Designing a nanobody against the bleomycin resistance protein of Sinomicrobium oceani

The binder covers a surface of strands and loops on the bleomycin resistance protein of Sinomicrobium oceani. This surface offers a hydrophobic leucine and tryptophan pair, charged side chains beside it, and backbone groups open to hydrogen bonding. All structures and outcomes here are computed, and none has been measured.

Target sequence: MLKAIHPKLPMRNKNQTRDFYLRKLGFKEFGQADFEGYLMIEKDSVQLHFFEFVDLDPKENYGQVYIRTDTIDALYQQLLERNISIHPNGALENKLWGQREFSILDPDNNLLTFGQDIKKHRY

Starting nanobody: QVQLQESGGGLVQAGGSLRLSCAASGSGSIIILIGWYRQAPGKEREQVAGIGRDGSTTYADSVKGRFTISRDNDTVYLQMNSLKPEDTAVYYCAAIALDREGRYFLQQYWGQGTQVTVSS

Structure prediction before any mutation:
Amino acid sequence: MLKAIHPKLPMRNKNQTRDFYLRKLGFKEFGQADFEGYLMIEKDSVQLHFFEFVDLDPKENYGQVYIRTDTIDALYQQLLERNISIHPNGALENKLWGQREFSILDPDNNLLTFGQDIKKHRY
Amino acid sequence: QVQLQESGGGLVQAGGSLRLSCAASGSGSIIILIGWYRQAPGKEREQVAGIGRDGSTTYADSVKGRFTISRDNDTVYLQMNSLKPEDTAVYYCAAIALDREGRYFLQQYWGQGTQVTVSS
């Protein structure tokens, strides 16, 4: 039985990534040790890992995750209040694939898409 | 980017037929699903029919047995038979595509719409 999946995404600067996810997105650091070149974070039932890639060109970064939530409107408002920019191609919107979703970029241009099932389309 | 061009709308008497066409064009994208949606005055836009890359089809209950969606390469057709006045709406072609240029972002695209009017 598979138990979980934890995406590994690139980061150029561990302190910058830690600050963004902890202060802006409300994640907590996972684990007790401070591993060189590696970061593990979690929030609710979601866990993300980051590996250091100092020479990453953010324009060439295809790292991305889809994060499901049941409180997308509240999450969207919280992120706006924290001055997080919404990706111009990922404004909060109901999509043809049955998701209400929006997207943001982290400091290394990893794409985070948050999505919630549209209950109305199920009726 | 994907561009969708609808055609085939018009005025028809109840019981008649129309065939809508949606030509898809563009580069750097993989089209996953194309479908037809409609919006009558004062109502929300609703799905009518869809066809996936594997040929699977879906239909709204209100059109099952009367409408048939089909695809020939990059053109999708909606054959509408036994039309009723309640089928009167602007019909939109829409596509779900994976844009391979840039971020591999899943995107939705809409046509401009074509009017279908069914007179009694």

Numbering runs sequentially along each chain, with no antibody scheme. Each round mutates the reference, meaning the best binder so far.

Problem 1. The mutations are D to Y at position 99, R to L at 100 and R to H at 103, all in CDR3. Of the old residues, only R103 makes steady contact, hydrogen bonding with target N61, Q64 and N109. How does the interaction change?

Solution. It is predicted to be greatly enhanced, and this design becomes the reference. Binder H103 bonds to the backbone of target N61, G63 and N109 and nestles against Y62, Q64 and L111. Binder Y99 only grazes target N89, and L100 makes no lasting contact. The compact, polar histidine ring plausibly suits this site, though its contribution is not isolated.

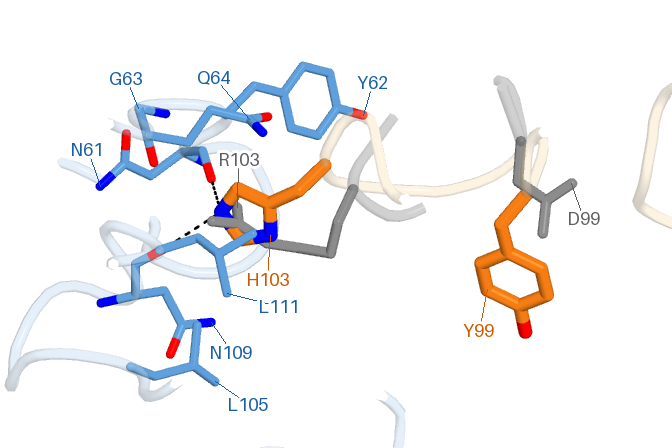
R to H at 103 and D to Y at 99 with target N61, Y62, G63 and N109; old side chains are gray, new ones orange and target residues blue. Dashes in these pictures mark polar contacts in a single prediction; the text follows the consensus of the predictions, so the two can differ.

Problem 2. Binder I96 rests against target L96 and W97. Is I to L at position 96 a good idea or a bad one?

Solution. A bad idea; predicted binding drops, and the reference stays. Leucine touches the same pair, so the contacts do not explain the loss.

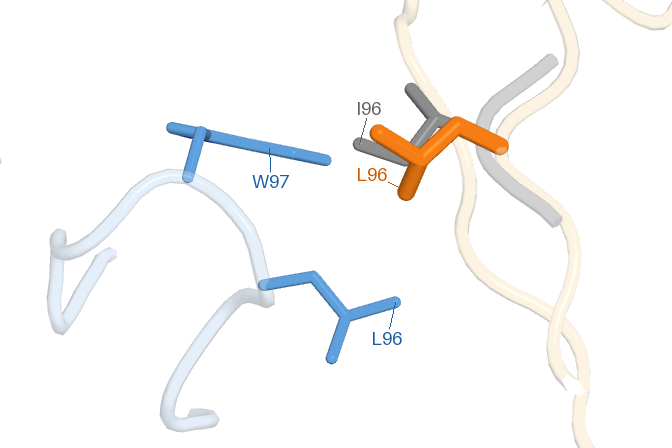
I to L at 96, beside target L96 and W97.

Problem 3. Binder F105 touches target H87, N89, G90, S103 and L111, binder L106 touches target W97, and Q107 bonds to the target's N89 backbone. Would F to L at position 105, L to F at 106 and Q to T at 107 make the binder better?

Solution. Probably not; it looks worse in the model. Of the former partners, binder L105 keeps only N89 and F106 keeps W97, while T107 loses the hydrogen bond. The shorter side chains at 105 and 107 may lack reach.

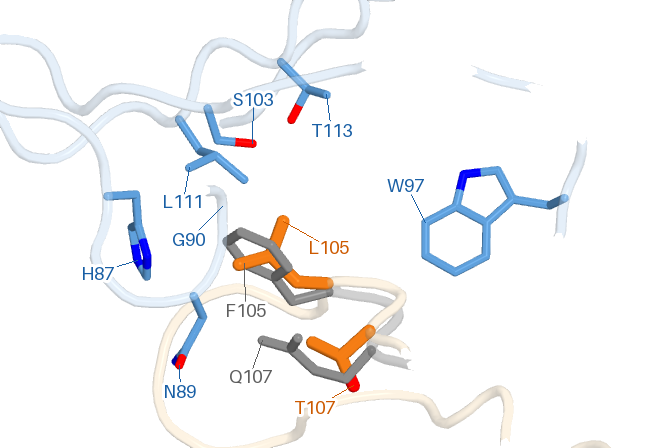
F to L at 105 and Q to T at 107, with target H87, N89, W97 and L111.

Problem 4. Binder F105 lies across the target patch around H87, N89 and L111. Would you keep or drop F to M at position 105?

Solution. Keep it; predicted binding improves, giving a new reference. Methionine holds those three residues but gives up target G90 and S103. Its flexible chain may fit more comfortably than a rigid ring.

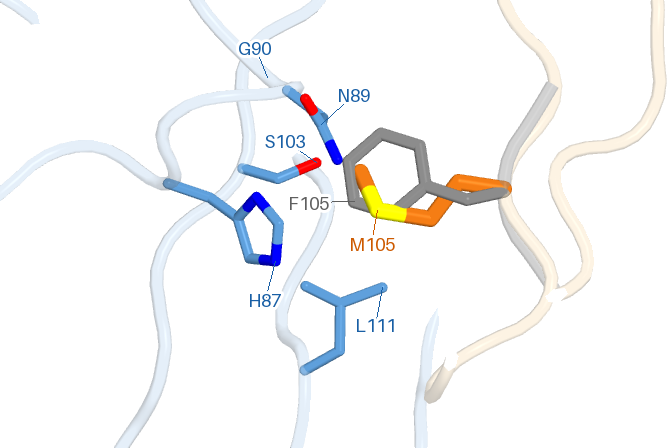
F to M at 105, with target H87, N89, G90, S103 and L111.

Problem 5. The binder's framework residue A94 just brushes target L96. What verdict would you give A to L at position 94?

Solution. Unfavourable; computed binding goes down. The leucine reaches target L96, but binder I96 and Q108 lose their packing against it, which suggests crowding.

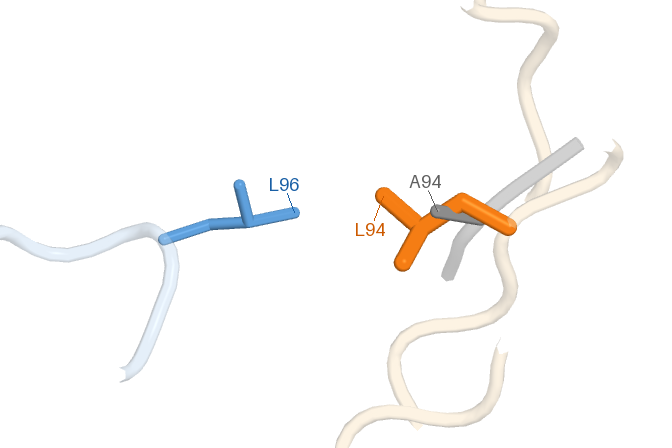
A to L at 94, beside target L96.

Problem 6. Binder I96 touches target L96 and W97, G102 skims target Y62, and M105 meets target H87, N89 and L111. How do I to F at position 96, G to F at 102 and M to F at 105 alter the interaction?

Solution. It is predicted to be greatly diminished. F96 loses target L96. F102 leans on target K59 and N109, while binder H103 loses target Y62 and G63. The rings may be too bulky, and F105 also undoes an earlier gain.

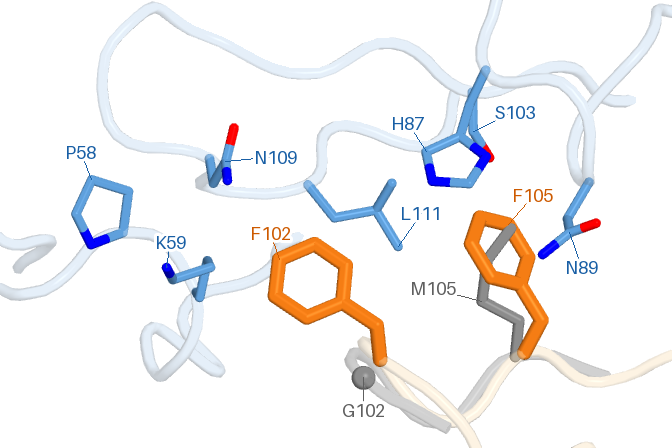
M to F at 105 and G to F at 102, with target K59, H87, N89, N109 and L111.

Problem 7. Is I to V at position 96, against target L96 and W97, a good idea or a bad one?

Solution. Neither, really; predicted binding holds steady, and the reference keeps isoleucine. Valine retains both contacts. Like isoleucine and unlike leucine, it branches next to the backbone, so shape may matter here.

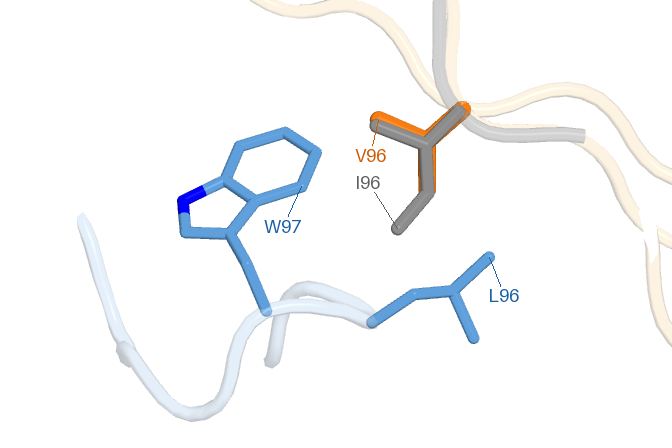
I to V at 96, beside target L96 and W97.

Problem 8. Binder Y99 grazes target N89, H103 bonds to target N61, G63 and N109, and Q107 bonds to target N89. Would Y to D at position 99, H to R at 103 and Q to L at 107 improve the binder?

Solution. Probably not; the prediction is worse. R103 bonds to the target's P58 backbone but lacks histidine's contacts with Y62, G63 and L111. Binder D99 and L107 touch the target only lightly. Poorer fit at 103 and the lost bond at 107 could both contribute.

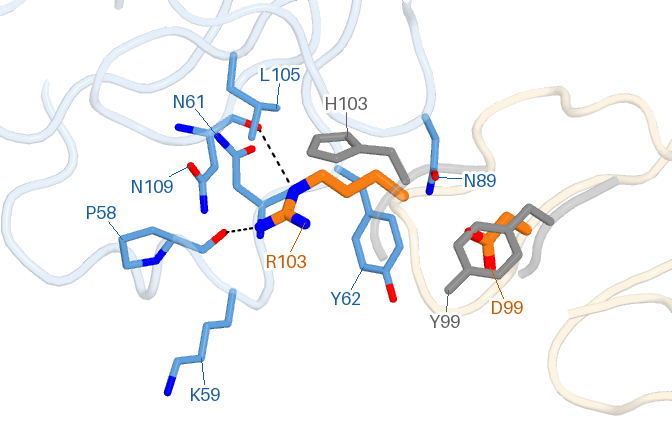
H to R at 103 and Y to D at 99, with target P58, N61, Y62, N89 and N109.

Problem 9. Binder M105 spans target H87, N89 and L111. Would you keep or drop M to I at position 105?

Solution. Drop it; modelled binding suffers. Isoleucine loses N89, perhaps because a shorter, branched chain cannot span the patch.

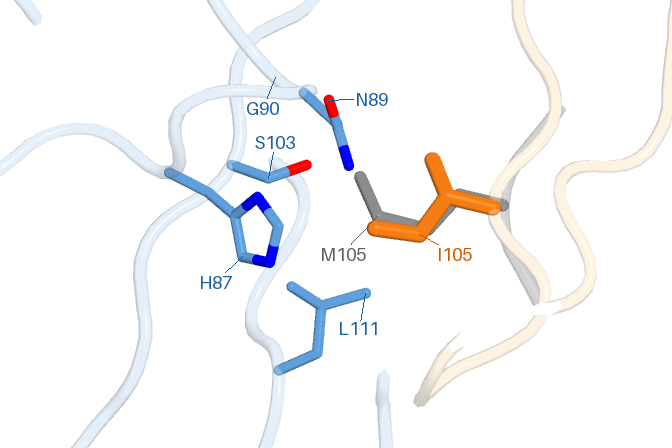
M to I at 105, with target H87, N89 and L111.

Problem 10. Binder I32 in CDR1 and D54 in CDR2 have no stable target contact, and Y99 grazes target N89. What is your verdict on I to L at position 32, D to G at 54 and Y to D at 99?

Solution. Very unfavourable; predicted binding falls sharply. The mutated positions touch no more or less than before, yet binder H103 loses its bonds to target N61 and G63. An indirect shift of CDR3 is possible.

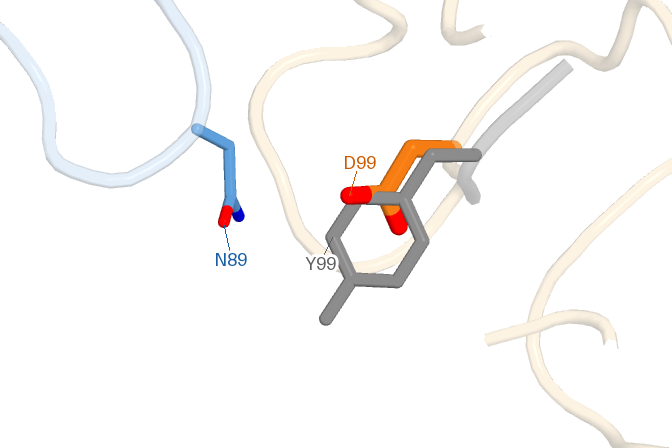
Y to D at 99, beside target N89.

Problem 11. Binder L33 in CDR1 has no steady target partner, and G102 skims target Y62. Q108 bonds to target E93 and the N94 and L96 backbone, lying along K95. How do L to E at position 33, G to T at 102 and Q to D at 108 alter the interaction?

Solution. It is predicted to be enhanced, and all three enter the reference. T102 bonds to the target's K59 backbone and touches E60, N61 and Y62. D108 forms a salt bridge with target K95, keeps the L96 bond and reaches W97. These gains may outweigh its closeness to the like charge of target E93. E33 makes no steady contact, and no mutation can be credited alone.

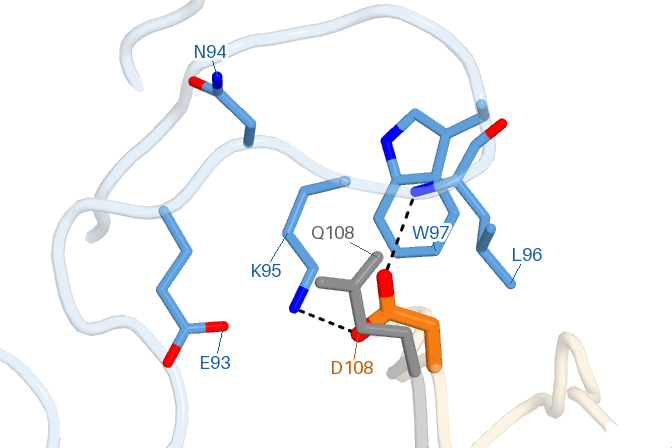
Q to D at 108, with target E93, K95, L96 and W97.

Problem 12. Binder I32 and D54 lack steady target contacts, while Q107 bonds to the target's N89 backbone. Are I to L at position 32, D to S at 54 and Q to L at 107 a good idea?

Solution. A bad idea; expected binding drops. L107 rests on N89, but its side chain cannot hydrogen bond, a plausible cause.

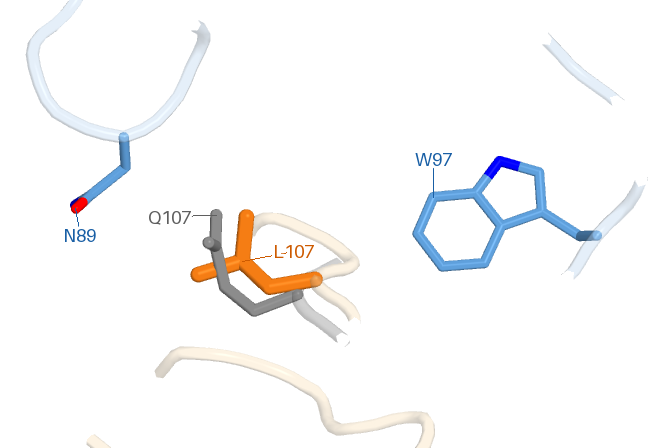
Q to L at 107, with target N89 and W97.

Problem 13. Binder S56 and T58 in CDR2 make no lasting target contact, and Q107 bonds to target N89. Would S to G at position 56, T to S at 58 and Q to L at 107 help?

Solution. Probably not; binding looks worse in the model. L107 again trades a hydrogen bond for packing. Its recurrence in weaker designs points to this mutation, though it is not tested alone.

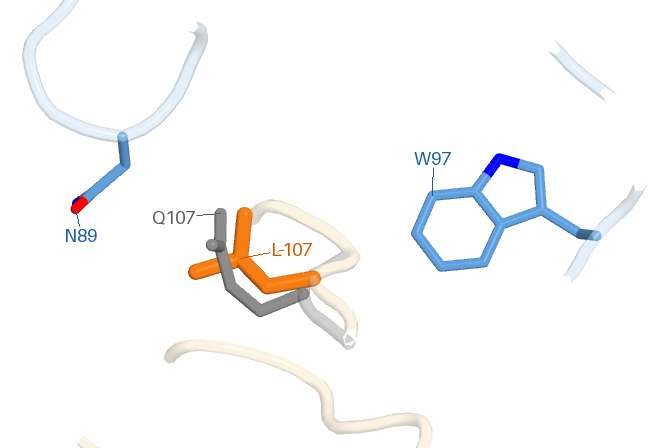
Q to L at 107, near target N89 and W97.

Problem 14. Binder M105 spans target H87, N89 and L111, L106 touches target W97, and D108 pairs with target K95. Would you keep M to L at position 105, L to F at 106 and D to H at 108?

Solution. Drop them; predicted binding suffers badly. Binder L105 holds only N89, F106 still meets W97, and H108 bonds to target E93 but forfeits the salt bridge. The losses at 105 and 108 probably add up.

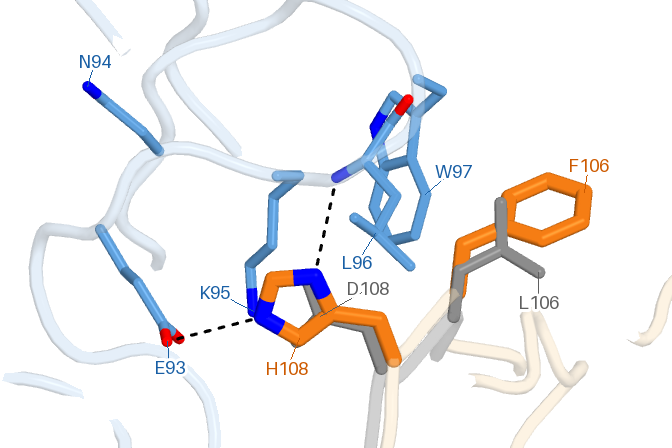
D to H at 108 and L to F at 106, with target E93, K95 and W97.

Problem 15. Binder I32 has no steady target contact. What verdict would you give I to L at position 32 alone?

Solution. Neutral; computed binding is flat, and the reference stays. L32 likewise finds no partner, suggesting that the accompanying mutations caused the losses in rounds 10 and 12.

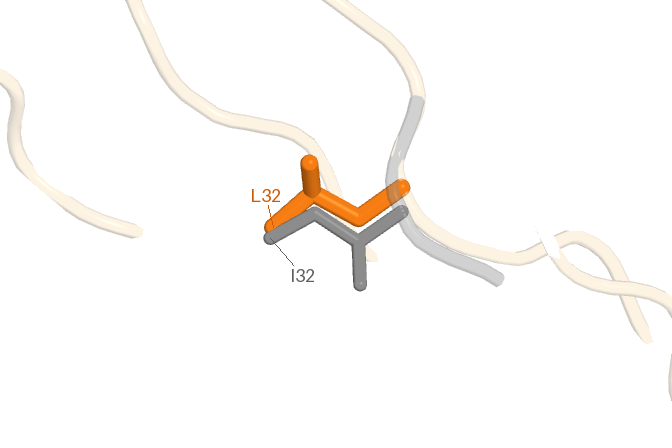
I to L at 32, with no target residue near enough to draw.

Problem 16. Binder T102 and Q107 bond to the target backbone at K59 and N89 respectively, and D108 pairs with target K95. How do T to D at position 102, Q to L at 107 and D to A at 108 alter the interaction?

Solution. It is predicted to be greatly diminished. D102 bonds instead to target H87 and N89, L107 merely rests on N89, and A108 keeps only target L96. Losing the backbone bonds and salt bridge together is the likely reason.

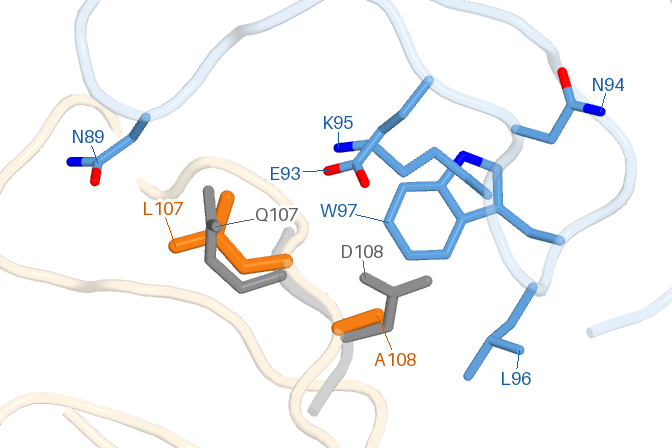
D to A at 108 and Q to L at 107, with target N89, K95 and L96.

The best design overall comes from round 11 and is predicted to bind far better than the start, with a confidently modelled interface. It carries E33, Y99, L100, T102, H103, M105 and D108.

Final sequence: QVQLQESGGGLVQAGGSLRLSCAASGSGSIIIEIGWYRQAPGKEREQVAGIGRDGSTTYADSVKGRFTISRDNDTVYLQMNSLKPEDTAVYYCAAIALYLETHYMLQDYWGQGTQVTVSS

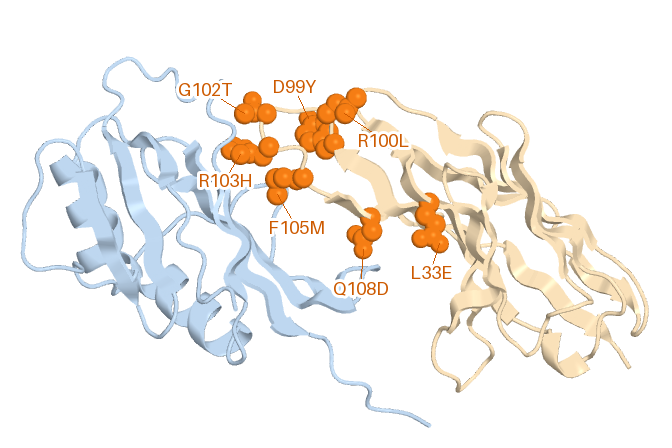
The final complex, with the target pale blue, the binder pale orange and side chains that differ from the start as orange spheres.

The predictions favor an interface carried by CDR3, with framework Y37 and W110 helping binder I96 and L106 cover target L96 and W97. They prefer isoleucine or valine at binder position 96, and flexible methionine at 105 across target H87, N89 and L111. On the less certain evidence of combined mutations, they favor polar side chains that bond to the target backbone (T102, H103 and Q107), aspartate at 108 facing target K95, and tyrosine over aspartate at 99. They disfavor leucine at 94 or 96, branched side chains at 105, several added aromatic rings at once, and replacing the polar anchors with hydrophobic residues.